# Mutations in a nanobody designed against a NUDIX domain-containing protein

The target was a NUDIX domain-containing protein from Alphaproteobacteria.

Target sequence: MDSTQKNYLSPIRPTVRAVIFRNGELLVQVKQKAGESPHLTLPGGKQEPGESAHEALKRECAEEIGTSVTVGELIHVAEVFKNRQEGTRHQLELLFACTIPEDYTPVVGPHPDPSQTGTIWASPRERRREFQPDYAEALTNKAPLYLGLLNG

Starting nanobody, numbered sequentially rather than by an antibody scheme: QVQLVESGGGSVQAGGSLRLSCAASGTTLIGKILGWFRQAPGKEREGVAALASSDGSTYYADSVKGRFTVSLDNAKNTVYLQMNSLKPEDTALYYCAADRIGFELTLDPSEYDYWGQGTQVTVSA

The predicted pose of the binder on its target:
Amino acid sequence: MDSTQKNYLSPIRPTVRAVIFRNGELLVQVKQKAGESPHLTLPGGKQEPGESAHEALKRECAEEIGTSVTVGELIHVAEVFKNRQEGTRHQLELLFACTIPEDYTPVVGPHPDPSQTGTIWASPRERRREFQPDYAEALTNKAPLYLGLLNG
Amino acid sequence: QVQLVESGGGSVQAGGSLRLSCAASGTTLIGKILGWFRQAPGKEREGVAALASSDGSTYYADSVKGRFTVSLDNAKNTVYLQMNSLKPEDTALYYCAADRIGFELTLDPSEYDYWGQGTQVTVSA
């Protein structure tokens, strides 16, 4: 595919993602648009002007999965391309290790993404093909900090 | 820069106890797997204990089960190894280590990213 022919949307979007492991499973959002198969994504979203990356991640998790997170180390950086009707969105994604309260039970938060249908624990090894982007491979195989280009 | 600094090593007679501490700076232990490893002279480094900071889960080598306890103090950014009923076979240089991704509990040293310089534990008969 010749990417020089695509319409890339401006600007590149700084995006933050939470990596939350328990017992070899990731805390993920289930997203599904009408007429499509569901997929798994890491909680998070766009960093807004005036927010640090940590502040954005805490806000997004409270909104989308209904919990406070404690933000740890930056573990990956990736560039994710998402096709939209108006063009291709280029997201610069920062992945942070995070923890949540021990008694948290997965829930869809009070201000979810419209396509979010659930929040679950999912094995990245067993359900790899459902992840968009495919962070499951990187997280299970000690990939380097910079993951390069991924399709979203 | 990330540093893990062990302390609390020393000499003790068989049957005694020691508590090792590992203070982290330049990073947080949040979301990590924390491990204790040891290496006796002429032997390969071996895993002793691991702790998942996410939920407090632990895993121990068979040789230390029931005698050693790993714990974490998030407020002090410090992991501990309580060693009871020590044996001469426990004599080694003890290392603290952290797996920054925190995927699964493991005693495989190749899975750990950050390492301390070690503290010596000597157990005399």

All structures and binding outcomes described here were computed by a predictive model, and none was measured experimentally.

## CDR1 and CDR3 near target G72, E73 and K142

The binder mutant T28L was predicted to bind more weakly than the starting design. T28, in CDR1, had rested against G72 in a target strand. The leucine mutant could not be placed reliably, so its contacts were unknown. Glycine exposes the backbone to close approach, which may suit a small polar threonine better than a larger hydrocarbon side chain.

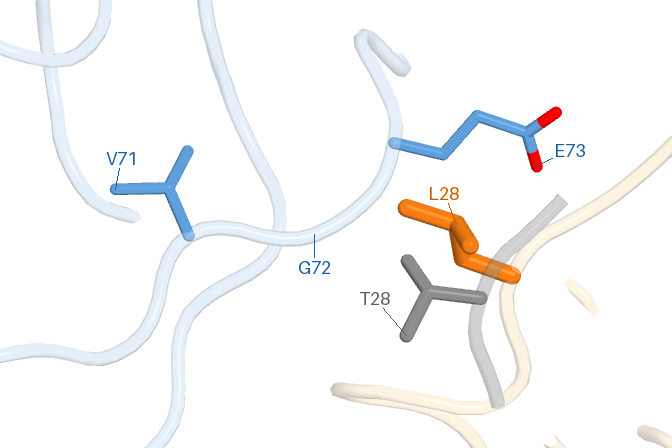
T28L beside target V71, G72 and E73, with the old side chain in gray, the new one in orange and target residues in blue. In every panel, a dashed line is a polar contact in that particular model; some don't hold up in repeat predictions, and the text doesn't count them.

For E111Q+D113K in CDR3, predicted binding was much weaker. Both original residues had engaged target K142, E111 through a backbone hydrogen bond and D113 through a salt bridge. No dependable model of the complex emerged. Removing two negative charges and adding a positive one beside a lysine was probably unfavorable, although the two mutations were not tested separately.

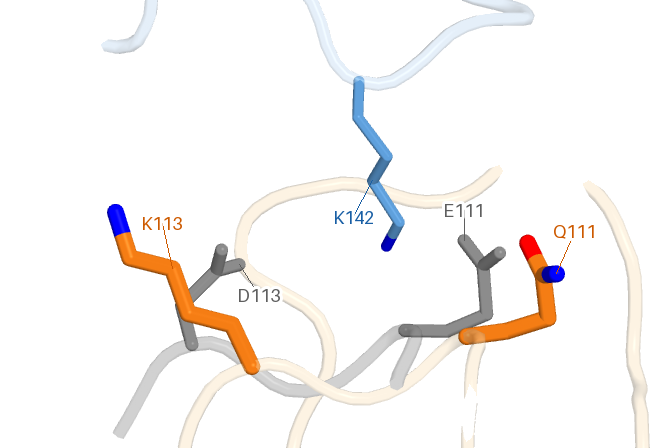
E111Q+D113K with target K142.

T28Y was predicted to destabilize the complex greatly. Where threonine had lain against target G72, tyrosine left the binding geometry unresolved. It retained a hydroxyl group but on a bulky ring, so this result, like that for leucine, suggested limited room near the target backbone.

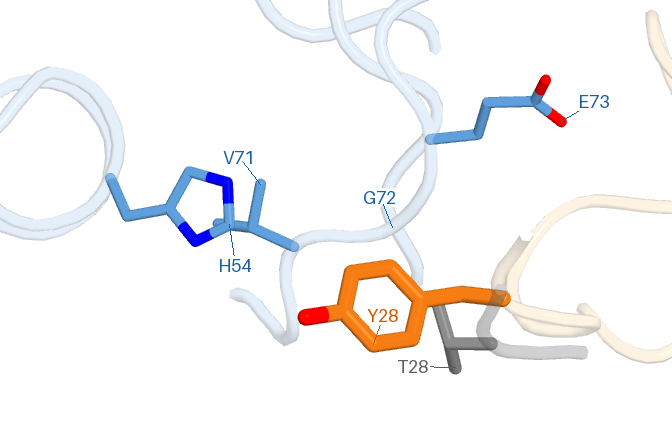
T28Y near target H54, V71, G72 and E73.

The double mutant T27K+Y114F was far inferior by the score. T27 in CDR1 had only grazed target E73, whereas Y114 in CDR3 had formed a hydrogen bond to it. Lysine could in principle pair with that glutamate, but phenylalanine lacks the hydroxyl needed for the existing bond. With no reliable placement of the mutant, neither change could be singled out.

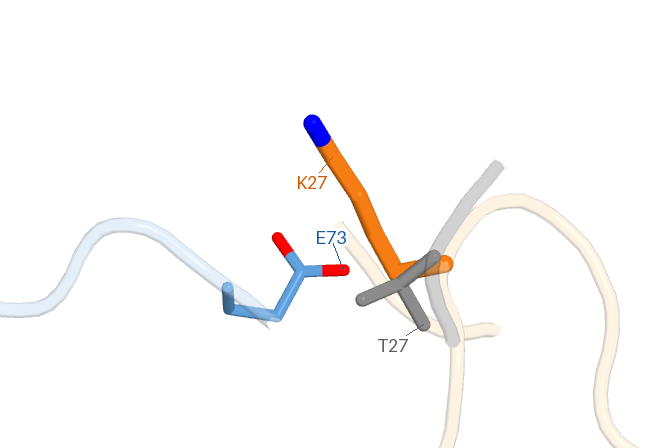
T27K beside target E73.

G31E had a large negative predicted effect. G31 in CDR1 had made only faint contact with target A97 and T99, and the model could not settle on a complex once it was replaced. Glycine may have been needed to fit close to this strand or to shape the loop. Glutamate also brought a negative charge into the neighborhood of target E73. The starting sequence remained the best design so far.

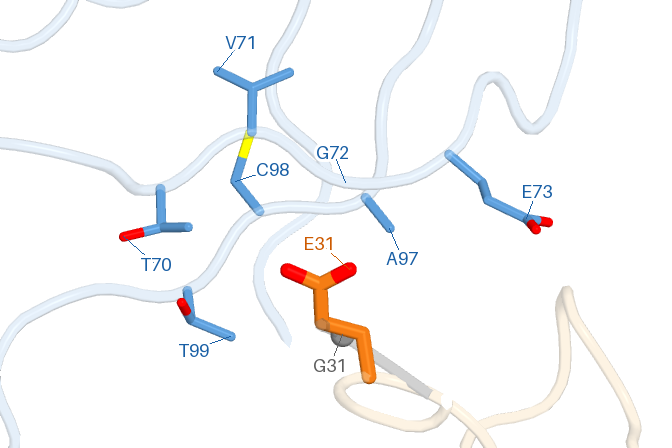
G31E among target T70, G72, E73, A97 and T99.

## CDR1 near target T70 and T99, with accompanying CDR3 positions

I30T+T106N was predicted to bind more tightly than the starting design. I30 in CDR1 had packed against target T70 and G72; threonine kept both contacts and added target T99. Position 106 in CDR3 had no persistent target contact with either side chain. A smaller, more polar residue plausibly suited a surface bearing two threonines, but an indirect contribution from N106 could not be excluded. Both mutations were carried forward in the best design so far.

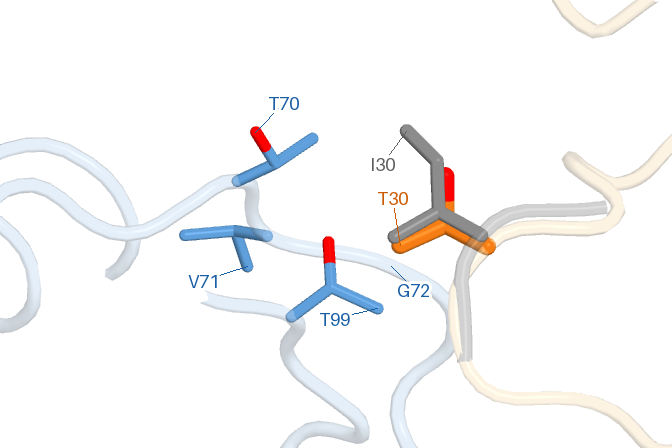
I30T with target T70, V71, G72 and T99.

On this new background, T28I made predicted binding much weaker. T28 now only brushed target G72 and E73, yet the isoleucine mutant had no trustworthy binding geometry. Such light contacts did not explain so large a loss. All three replacements tried here were larger and more hydrophobic than threonine, suggesting that its size or polarity mattered, perhaps to the shape of CDR1.

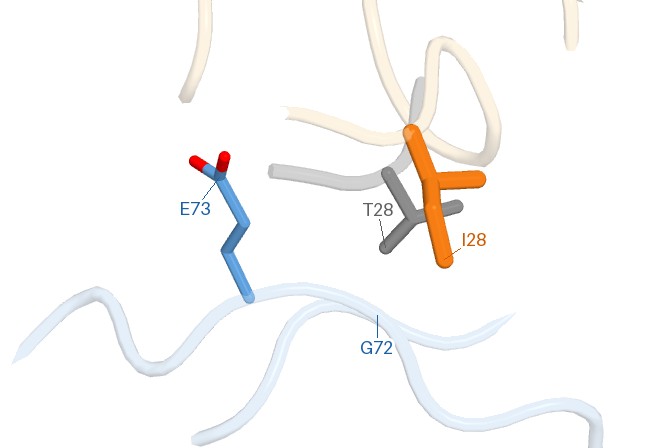
T28I beside target G72 and E73.

T30F+G102S was predicted to destabilize the complex severely. T30 had sat against target T70, G72 and T99, while G102 in CDR3 had lightly touched target F21. The mutant's contacts could not be established. A phenyl ring may have been too large for a site that accommodated isoleucine and threonine, or serine may have restricted a CDR3 conformation that depended on glycine.

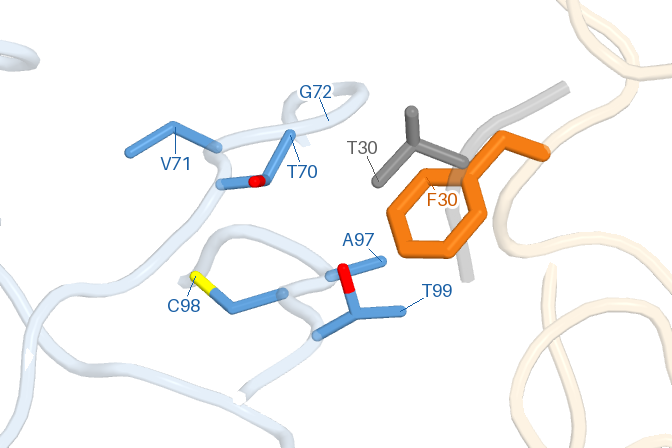
T30F near target T70, G72, A97 and T99.

The predicted effect of G31K+R100L was strongly negative. G31 had lain at the margin of contact with target A97 and T99. R100 in CDR3 had packed against target E73 and I75 and formed a hydrogen bond to the I75 backbone, which a leucine side chain cannot do. No reliable complex was obtained. Losses with both charges at position 31 were consistent with a need for glycine, although the change at position 100 confounded this comparison.

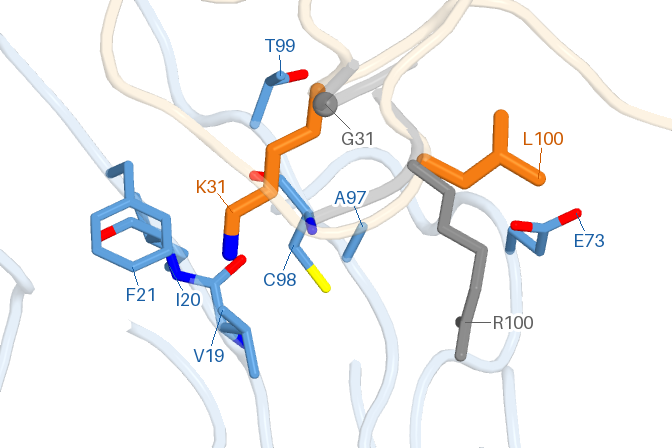
G31K+R100L laid onto the earlier design's pose, near target F21, E73, A97 and T99.

## CDR3 and the target surface around E73, I75 and K142

Y114R was predicted to bind far more weakly than the best design so far. Tyrosine had both packed against target E73 and formed a hydrogen bond to it, whereas arginine made no lasting target contact despite its complementary charge. The neighboring salt bridge from binder D113 to target K142 also disappeared, and new packing of binder I101 against K142 did not compensate. The ring may have held its hydroxyl in position and supported this part of CDR3 in a way that flexible arginine could not.

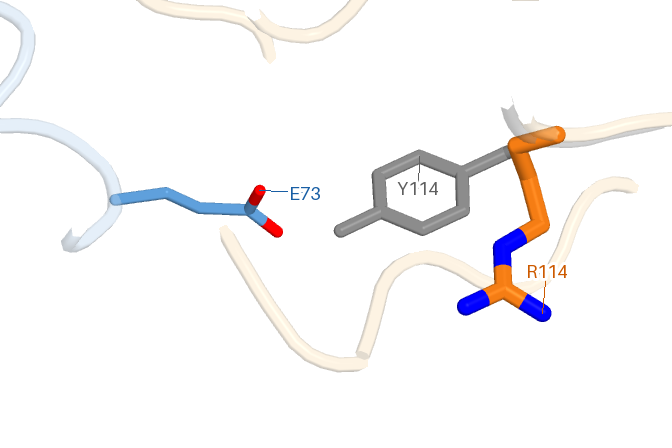
Y114R with target E73.

R100W+G102V was greatly inferior by the score. It replaced the arginine that lay against target E73 and I75 and bonded to the I75 backbone, together with the glycine that grazed target F21. The resulting complex was too uncertain to interpret. Tryptophan lacks arginine's charge and flexible reach, and branched valine restricts the backbone, so either could have disturbed the loop.

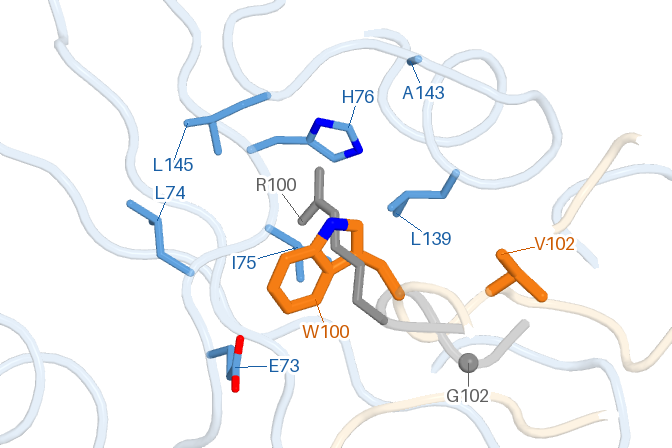
R100W+G102V near target E73, L74, I75, L139 and L145.

Predicted binding was also much weaker for G31I+F103L. F103 in CDR3 had packed against a patch formed by target F21, G24, P124, R125 and T140, while G31 had barely reached target A97 and T99. The model found no convincing arrangement for the mutant. Leucine may have fitted the patch poorly, but every replacement of G31 had accompanied a large loss, so the result said little about leucine alone.

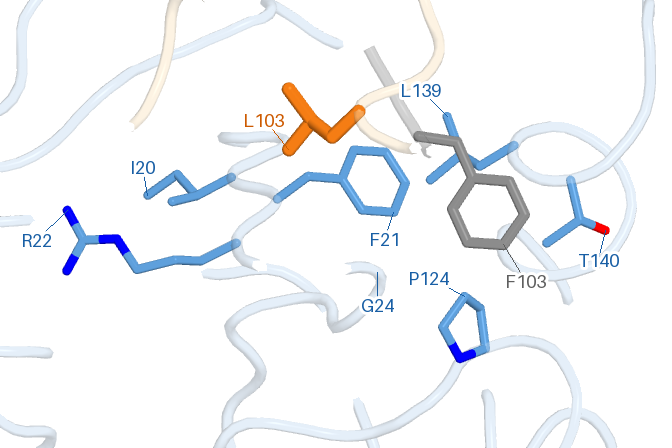
F103L laid onto the earlier design's pose, among target F21, G24, P124, L139 and T140.

The single mutation D99G was predicted to destabilize the complex markedly. D99 in CDR3 had formed a salt bridge with target K142, and without it the nanobody could not be positioned with confidence. Binder D113 was still present but appeared insufficient on its own. The loss probably reflected the missing carboxylate, possibly compounded by greater loop flexibility.

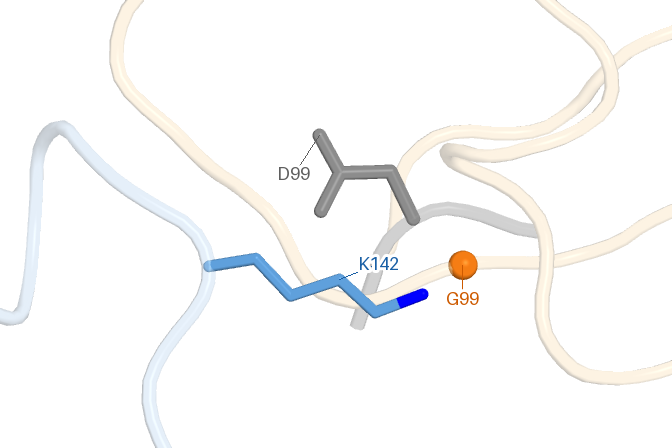
D99G with target K142.

## The target F21 patch and the neighboring strands

S54D+G102D had a strongly negative predicted effect. S54 in CDR2 had formed a hydrogen bond to the backbone of target F21, and G102 had skimmed the same residue. The mutant gave no dependable structure of the complex. Two carboxylates would be costly to bury near an aromatic side chain, and aspartate normally cannot donate a hydrogen bond as serine does. Every mutant that replaced G102 had ranked far lower, but each carried a second change.

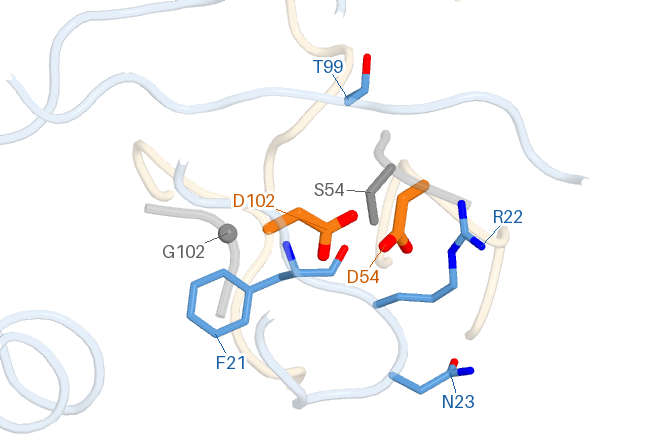
S54D+G102D near target F21, R22, N23 and T99.

F103M was predicted to bind more tightly than the best design so far. Methionine kept the packing against target F21, G24, P124 and T140, gave up that against R125, and gained a hydrogen bond between its own backbone and that of G24. Binder I101 also gained packing against target F21 and K142. The flexible, unbranched side chain may have let CDR3 settle closer while still covering the hydrophobic patch. F103M was carried forward alongside I30T+T106N.

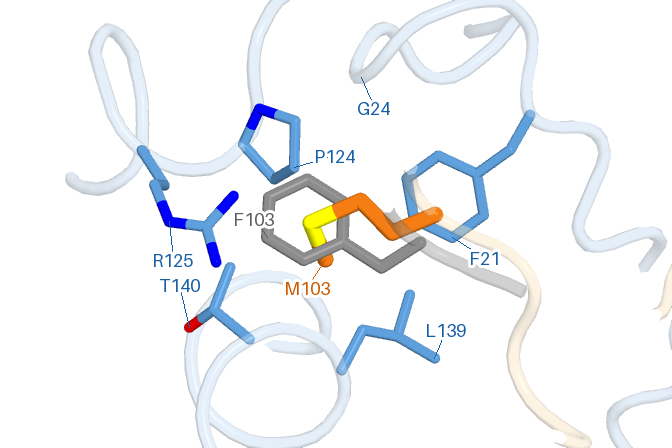
F103M among target F21, G24, P124, R125, L139 and T140.

Relative to that design, T30H+R100Y was far inferior by the score. T30 had contacted target T70, G72 and T99. R100 had by then formed a salt bridge with target E73, packed against E73 and I75, and made hydrogen bonds to the backbone of L74 and I75. The mutant's placement was uncertain. Tyrosine was unlikely to reproduce this network, and histidine again put a ring at position 30, but their contributions could not be separated.

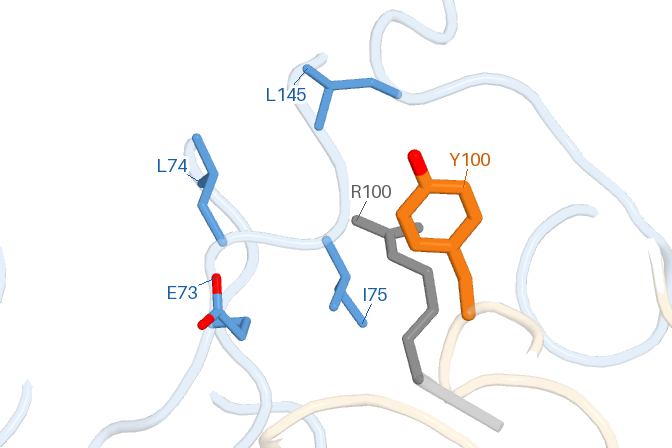
R100Y near target E73, L74, I75 and L145.

## The final design and the target's preferences

The best design overall carried I30T+F103M+T106N. It was predicted to bind much more tightly than the starting nanobody, and its interface was modelled with confidence.

Final sequence: QVQLVESGGGSVQAGGSLRLSCAASGTTLTGKILGWFRQAPGKEREGVAALASSDGSTYYADSVKGRFTVSLDNAKNTVYLQMNSLKPEDTALYYCAADRIGMELNLDPSEYDYWGQGTQVTVSA

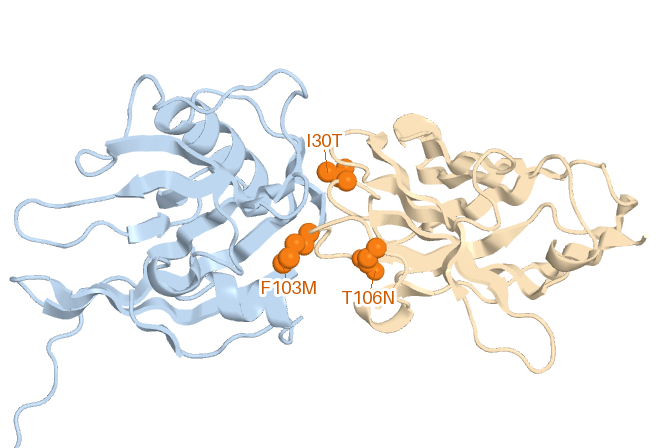
The whole final complex, with the target in pale blue, the binder in pale orange and the side chains that differ from the start as orange spheres.

The predictions favored complementary polar groups around two charged target residues. Target E73 received salt bridges from binder K32 and R100 and hydrogen bonds from T27 and Y114, with R100 also reaching the target backbone at L74 and I75. Target K142 paired with the acidic binder residues D99 and D113 and bonded to the backbone of E111. A further salt bridge joined binder E104 to target R125.

Hydrophobic contact came mainly from binder I101, against target F21, I75, L139 and K142, and from position 103, where flexible methionine was preferred to phenylalanine. Along the target strands bearing T70, G72 and T99, the predictions favored small binder residues: T28, G31 and, with the caveat that it arrived together with N106, T30.

The predictions argued against enlarging T28, adding a side chain at G31, removing the D99 carboxylate or exchanging Y114 for arginine. Evidence from double mutants alone also cautioned against rings at position 30, replacement of R100 or G102, and positive charge facing target K142.